The binder covers an open face of the target, a YwqK family antitoxin from an unclassified Shewanella, formed by a row of strands and the loops beside them. An 89-residue minibinder lies across this face with its third and fourth helices and the loop that joins them. All structures and binding effects described here are computed rather than measured.

Target sequence: MQIEKIKENERTKKYYLDNVLHRDKGPAVIEFNECGTVVYEAYYSKGVNTRGNKPAVITYFDNGNVHTETYLFNSKRHRVDGAAVVSYDENGNVIEQWFFKNGKEQPLQQDLTMVDIEKI

Starting binder sequence: MTLEELEAELEEILANSENLTLEEFKEQLIDAGKRFYKAQGGKGLRALRRALFEVNDGYFDKLAKRGAPEEGAEAEKVINEVIDEVKAQ

Co-folded model of the target and the binder:
């Protein structure tokens, strides 16, 4: 059996396998605010910040709603068919998107172009 | 402070970052970001975030090369924290 270890203090919890961050199911790093609400999650597989077709890093508002999602492959911002970084307002509306492949920002995609709203 | 001046300052922070703790690095990013945001009249957060992606990735790349790779995910948290602090001024 590999050596498993959990390190935690009042605001963080980290899961390790063989001295590297790792968790089979769920985030390997969890951070809480002062009220005990989860505000940060990061997924690791054998020391690498990565997650298949799901966000590898998620931050939350204090109300528990998603604030940002970051898709990472091999520790680099990466998403083939969508924005690798997505930010939301407190009501769940997308307010910002960034496109990356292998850590390199990509040109804006047409289907993500904002409608022309000069008053904004 | 122009965007070009911000980018130059962030590159200098990164170039000198090997002697900085994560908190010291973040504090320098916040200071530069606040000055940029104020100079831009409360605008420019997207340009600031773009610049932060590059400098912050450089810092965590240096940490990984020094045997501290487990802090990589904190890169994304640091960017959010800097943006939040800049907006809060």
């Amino acid at each position: 059996m590999q050596i498993e270890k959990i390190k935690e203090n009042e605001r963080t919890k980290k899961y390790y396998l063989d001295n590297v961050l790792h968790r089979d199911k769920g985030p390997a790093v969890i951070e809480f605010n002062e009220c005990g609400t989860v505000v940060y999650e990061a997924y690791y597989s054998k020391g690498v910040n990565t997650r298949g077709n799901k966000p590898a890093v998620i931050t939350y508002f204090d109300n528990g709603n998603v604030h940002t999602e970051t898709y990472l492959f091999n520790s680099k911002r990466h998403r083939v068919d969508g924005a690798a970084v997505v930010s939301y307002d407190e009501n769940g509306n997308v307010i910002e998107q960034w496109f990356f492949k292998n850590g390199k920002e990509q040109p804006l995609q047409q289907d993500l172009t904002m409608v022309d709203i000069e008053k904004i | 402070m122009t965007l070009e001046e911000l980018e130059a300052e962030l590159e200098e922070i990164l170039a000198n970052s090997e002697n900085l703790t994560l908190e010291e690095f973040k504090e320098q990013l916040i200071d530069a970001g606040k000055r940029f945001y104020k100079a831009q009249g409360g605008k420019g957060l997207r340009a600031l975030r773009r610049a932060l992606f590059e400098v912050n990735d450089g810092y965590f790349d240096k940490l990984a090369k020094r045997g501290a790779p487990e802090e990589g995910a904190e890169a994304e948290k640091v960017i959010n924290e800097v943006i939040d602090e800049v907006k809060a001024q």

Each mutant is built on and compared with the baseline, the best design up to that point. Edits always refer to the binder, and residues of the target are identified as such.

Under R46M, E70K, E76L and K77Q, predicted binding to the target is far worse. In the baseline, R46, E76 and K77 form salt bridges with target E96, R77 and E31, respectively, while E70 hydrogen bonds to target Y16. The mutant cannot be placed reliably, so its contacts are unknown. Neutralizing the binder's side of these charge pairs is a plausible cause, although no single edit can be blamed.

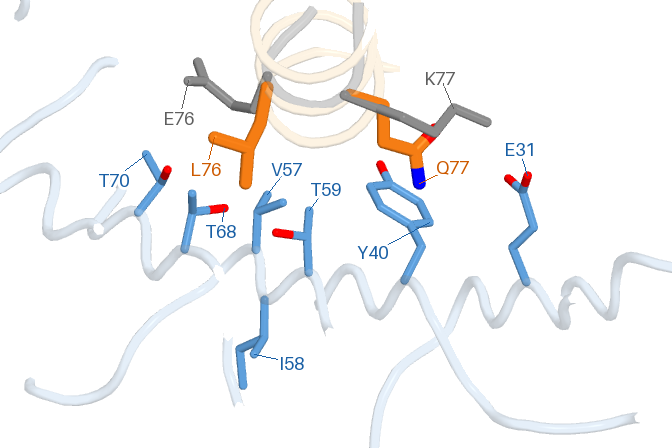
E76L and K77Q laid onto the earlier design's pose near target E31, Y40, V57 and T70, with old side chains gray, new ones orange and target residues blue. Here and below, any dashes link polar atoms that lie close in one sampled model; only those that persist from model to model count as bonds in the text.

If the binder takes on R49H, F53A, G72T and E76I, its engagement with the target will likely be severely impaired. Again no dependable pose emerges. Alanine lacks the ring that F53 sets against target R77, V85, W98 and F100. Histidine is a short, mostly neutral substitute for R49 opposite target E96, and isoleucine cannot pair with target R77 as E76 does.

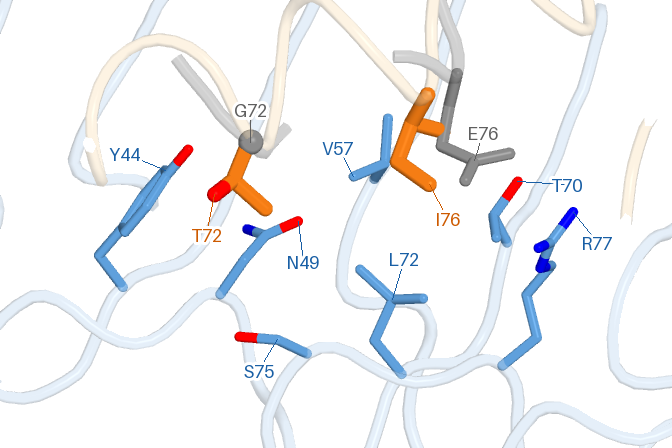
E76I and G72T, with target Y44, V57, T70 and R77.

Carrying R50P, F53Y, E70D and E76R, the binder is predicted to bind much less well than the baseline. The pose shifts, and R76 puts a positive charge near target R77, which probably repels it. P50 cannot keep the salt bridge to target E105 and may distort helix 3, Y53 no longer reaches target W98, and R46 loses its bonds to target E96 and Q97. A new salt bridge from D70 to target K7 evidently does not compensate.

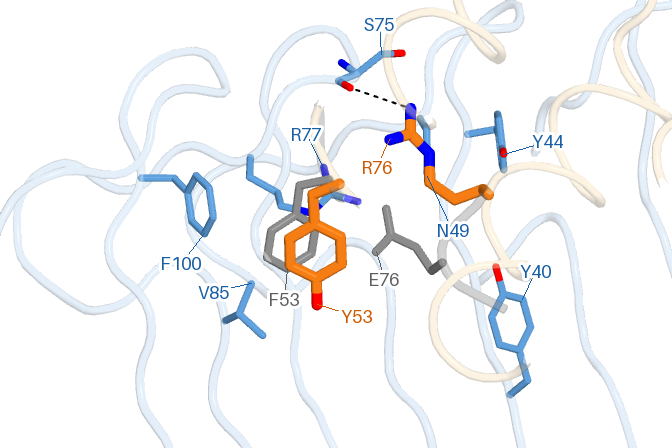
E76R and F53Y, with the old binder laid onto the new pose, near target N49, R77, V85 and F100.

Taken on its own, E70Q appears to be roughly binding-neutral in the model. E70 hydrogen bonds to target Y16, makes a backbone hydrogen bond with target Y44 and rests against target L21, whereas glutamine holds no lasting contact. These interactions therefore seem to contribute little. The starting design remains the baseline.

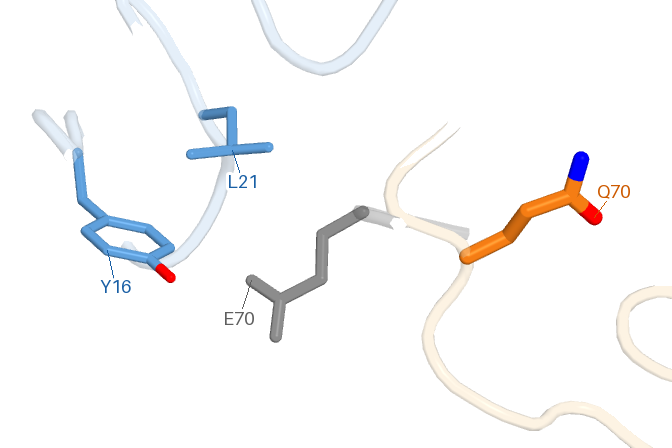
E70Q, with target Y16 and L21.

Here K62A, E74K, A75P and V82I are examined. Predicted binding is enhanced by them, and the mutant becomes the baseline. E74 only grazes target Y40, but K74 lies against that ring and forms a salt bridge with target E31. Turning an acid into a base near a target acid is the likeliest source of the gain, though the edit is not tested alone. The other edited positions make no stable contact before or after. The loop also resettles: E71 gains a hydrogen bond and packing with target Y16, while E70 leaves target L21 and A73 loosens from target Y40 and Y44.

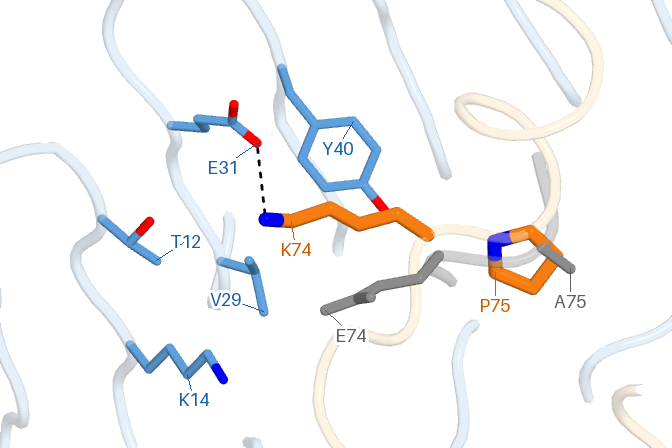
E74K and A75P, with target K14, E31 and Y40.

Under R46N, G72W, K74Y and I79D, binding is expected to be far worse. The model gives no trustworthy arrangement of the complex. The edits remove the charges that R46 and K74 present to target E96 and E31, put a bulky ring in place of a loop glycine, and add an acid at a hydrophobic position of helix 4. Any of these could contribute.

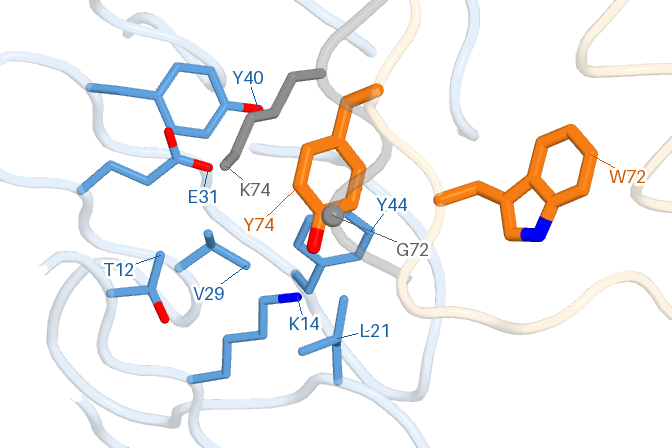
K74Y and G72W, with target L21, E31, Y40 and Y44.

If the binder takes on R46Y, D57H, E71T and D84K, its engagement will likely be greatly weakened. Its position on the target is again uncertain. Tyrosine might still lie against target W98 as R46 does, but it cannot form the salt bridge to target E96. D57H likewise removes an acidic partner of target R77, so helix 3 may lose its hold at separate points.

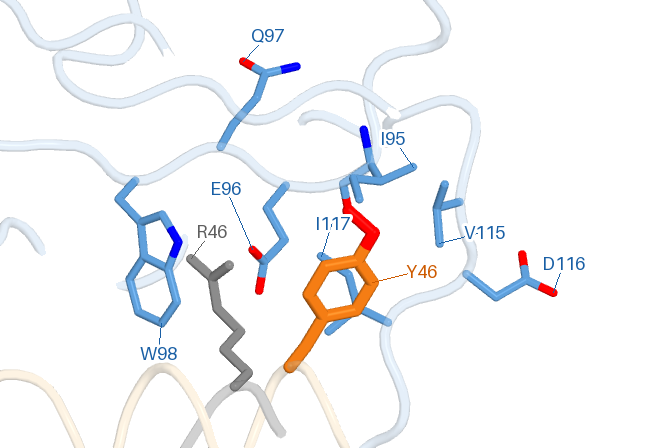
R46Y, with target E96, Q97 and W98.

Carrying G72A, the binder is impaired in predicted binding relative to the baseline. G72 only brushes target L21, V29 and Y44, and alanine makes no persistent contact. The neighbors change as well: K74 stops packing against target Y40, and E70 replaces E71 in bonding to target Y16. Glycine may permit a backbone shape that seats the loop, which even a methyl group disturbs.

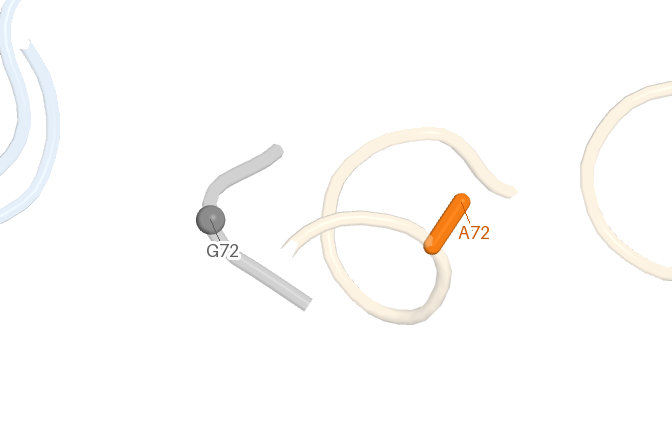
G72A, with the old binder laid onto the new pose and no target residue close enough to be drawn.

Taken together, R50V, F53L, G72P and D84T appear to disfavor binding strongly in the model. V50 gives up the packing of R50 on target W98 and its salt bridge to target E105. L53 keeps only target R77 from the patch that phenylalanine covers, and R46 switches from target E96 to E105. Reduced coverage around target W98 may explain much of the loss, although the loop glycine is also gone.

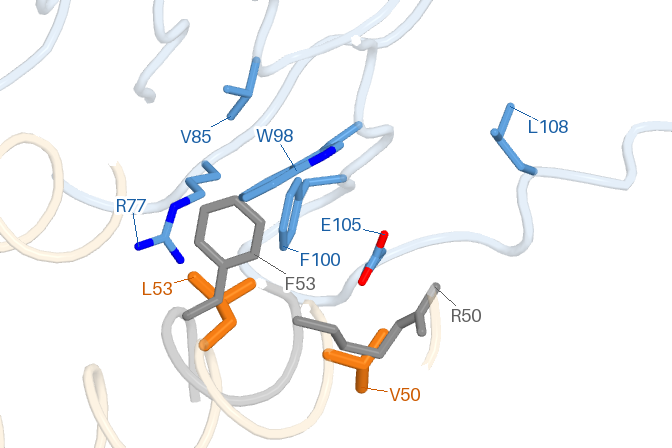
F53L and R50V, with target R77, V85, W98, F100 and E105.

Here N80G is examined. Computed binding is diminished by it. The amide of N80 hydrogen bonds to target T59 and T68, and the side chain lies against target H67. Glycine keeps none of this and may also destabilize helix 4.

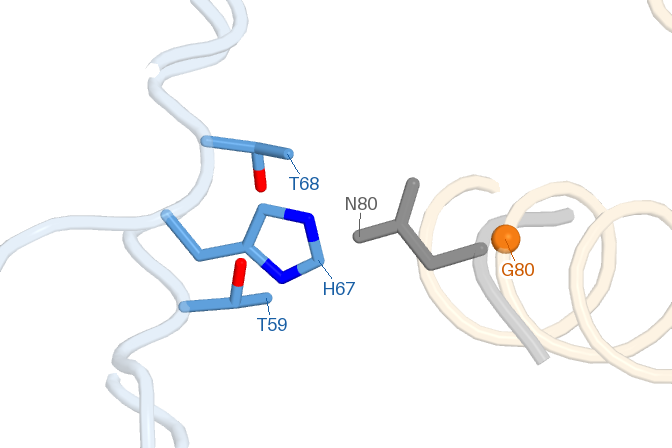
N80G, with target T59, H67 and T68.

Under N80H, predicted binding is worse. Histidine packs against target T68 but makes neither threonine hydrogen bond, and R50 loses its packing with target E105. Filling the space with a polar side chain is apparently not enough.

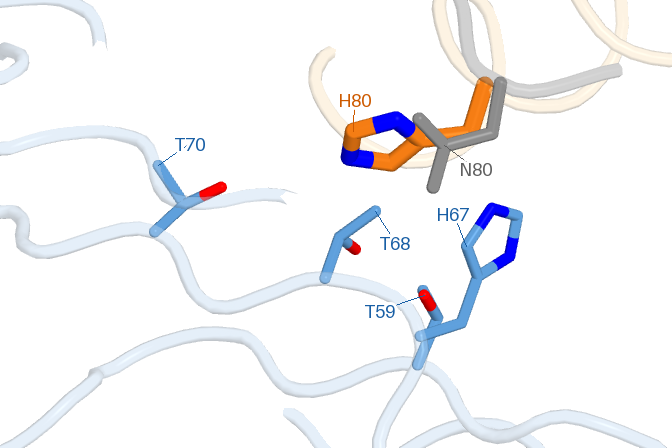
N80H, with target T59, H67, T68 and T70.

If the binder takes on A73E, its engagement will likely be preserved at about the same level. A73 has only a glancing contact with target Y44, and glutamate finds no steady partner. E71 loses its hold on target Y16 without evident cost, suggesting that this contact is dispensable. The edit is not carried forward.

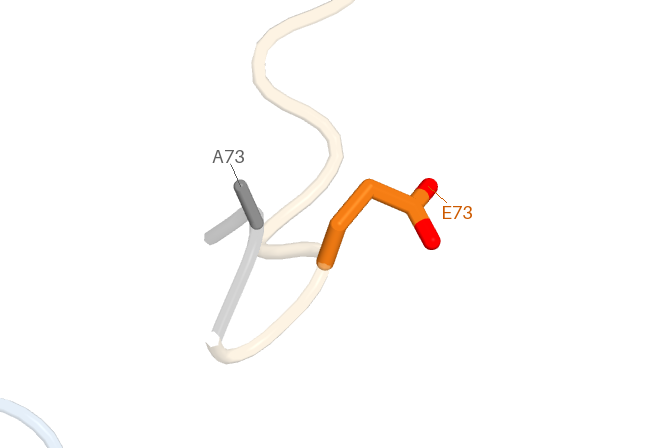
A73E, with no target residue close enough to be drawn.

Carrying R50H, F53L, K77R and N80D, the binder is expected to fall far below the baseline in binding. The binder's new R77 preserves the contacts of lysine with target E31 and Y40, but the other edits keep less. H50 trades the salt bridge to target E105 for a hydrogen bond, L53 scarcely reaches target R77 and F100, and D80 bonds to target T59 but not T68. R49 also loses its salt bridge to target E96, and these losses may add up.

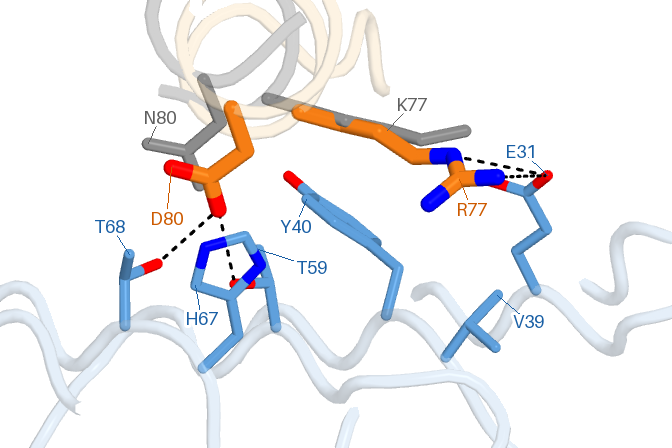
K77R and N80D, with target E31, Y40, T59 and T68.

Taken on its own, N80S appears to disfavor binding in the model. Serine makes only a faint contact with target H67 and bonds to neither threonine. Together with the glycine and histidine mutants, this suggests that the site depends on the reach and hydrogen-bonding geometry of asparagine.

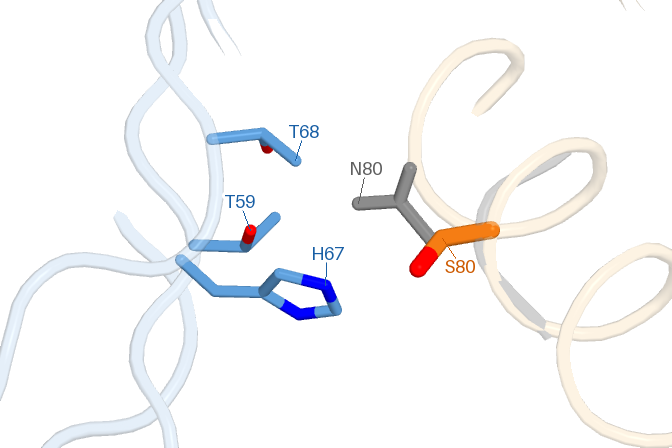
N80S, with target T59, H67 and T68.

Here R49T, K74R, K77S and I79F are examined. Predicted binding is sharply diminished by them. T49 still touches target W98, but neither it nor R46 now pairs with target E96, and S77 gives up the salt bridge to target E31. R74 keeps its own bridge to that glutamate but brings its charge close to target K14. Lost charge pairs and added repulsion offer a reasonable explanation.

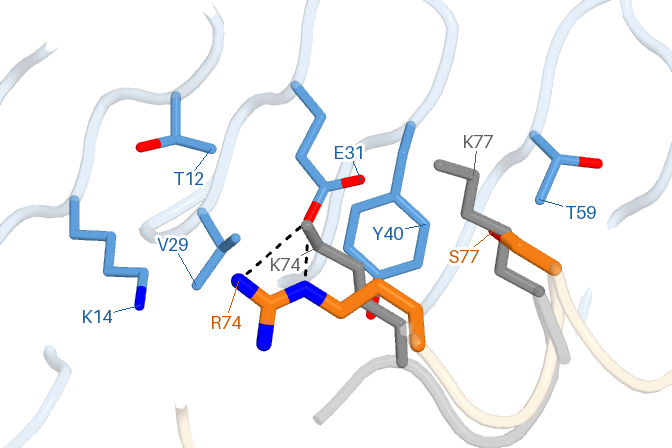
K74R and K77S, with target K14, E31 and Y40.

Under E71P, predicted binding is better, and the mutant becomes the baseline. Proline retains the backbone hydrogen bond to target K14 and exchanges the contacts with target Y16 for packing against target L21. Its nonpolar ring suits a leucine neighbor, and it may also stiffen the loop in a favorable shape.

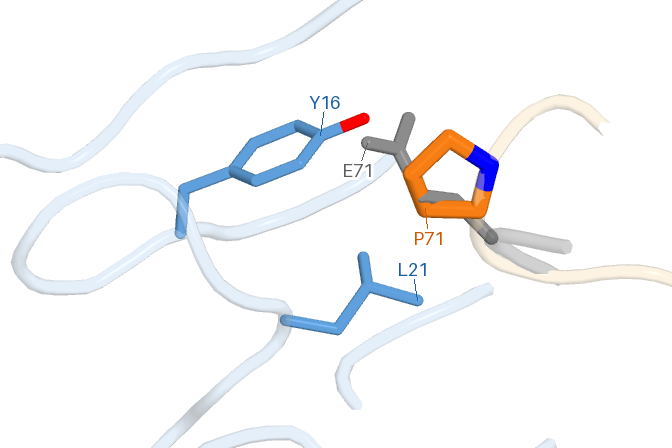
E71P, with target Y16 and L21.

This mutant is the best design overall. It carries K62A, E71P, E74K, A75P and V82I, has a confidently modelled interface, and is predicted to bind far better than the starting design.

Final binder sequence: MTLEELEAELEEILANSENLTLEEFKEQLIDAGKRFYKAQGGKGLRALRRALFEVNDGYFDALAKRGAPEPGAKPEKVINEIIDEVKAQ

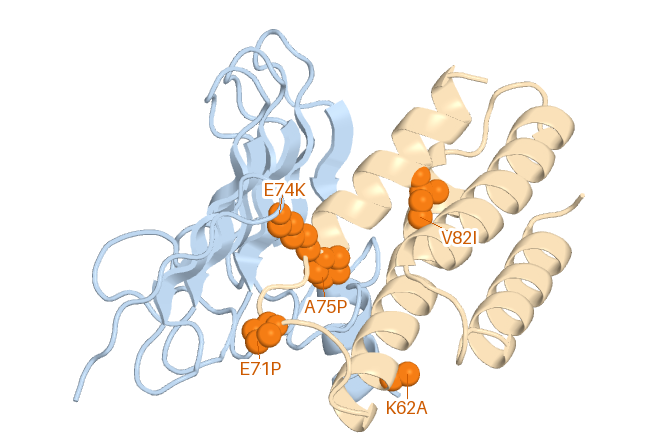
The whole final complex, with the target pale blue, the binder pale orange and side chains that differ from the start as orange spheres.

On helix 3, the predictions favor arginines at 46, 49 and 50, which lie against target W98 and pair with target E96 or E105. They also favor phenylalanine at 53 on the patch around target V85 and F100, and an acid at 57 facing target R77. On helix 4, they favor glutamate at 76 over target V57 and T70, and a base at 77 beside target E31 and Y40. These preferences are inferred from combined edits. The case for asparagine at 80, bonded to target T59 and T68, is more direct.

In the loop, the predictions favor proline at 71 against target L21, glycine at 72, and probably lysine at 74, which in the final design meets target T12, E31 and Y40. Positions 70 and 73 tolerate the single edits tried. The changes to avoid are neutralizing the partners of target E96 and E31, shrinking F53, placing a positive charge beside target R77, and replacing G72 or N80.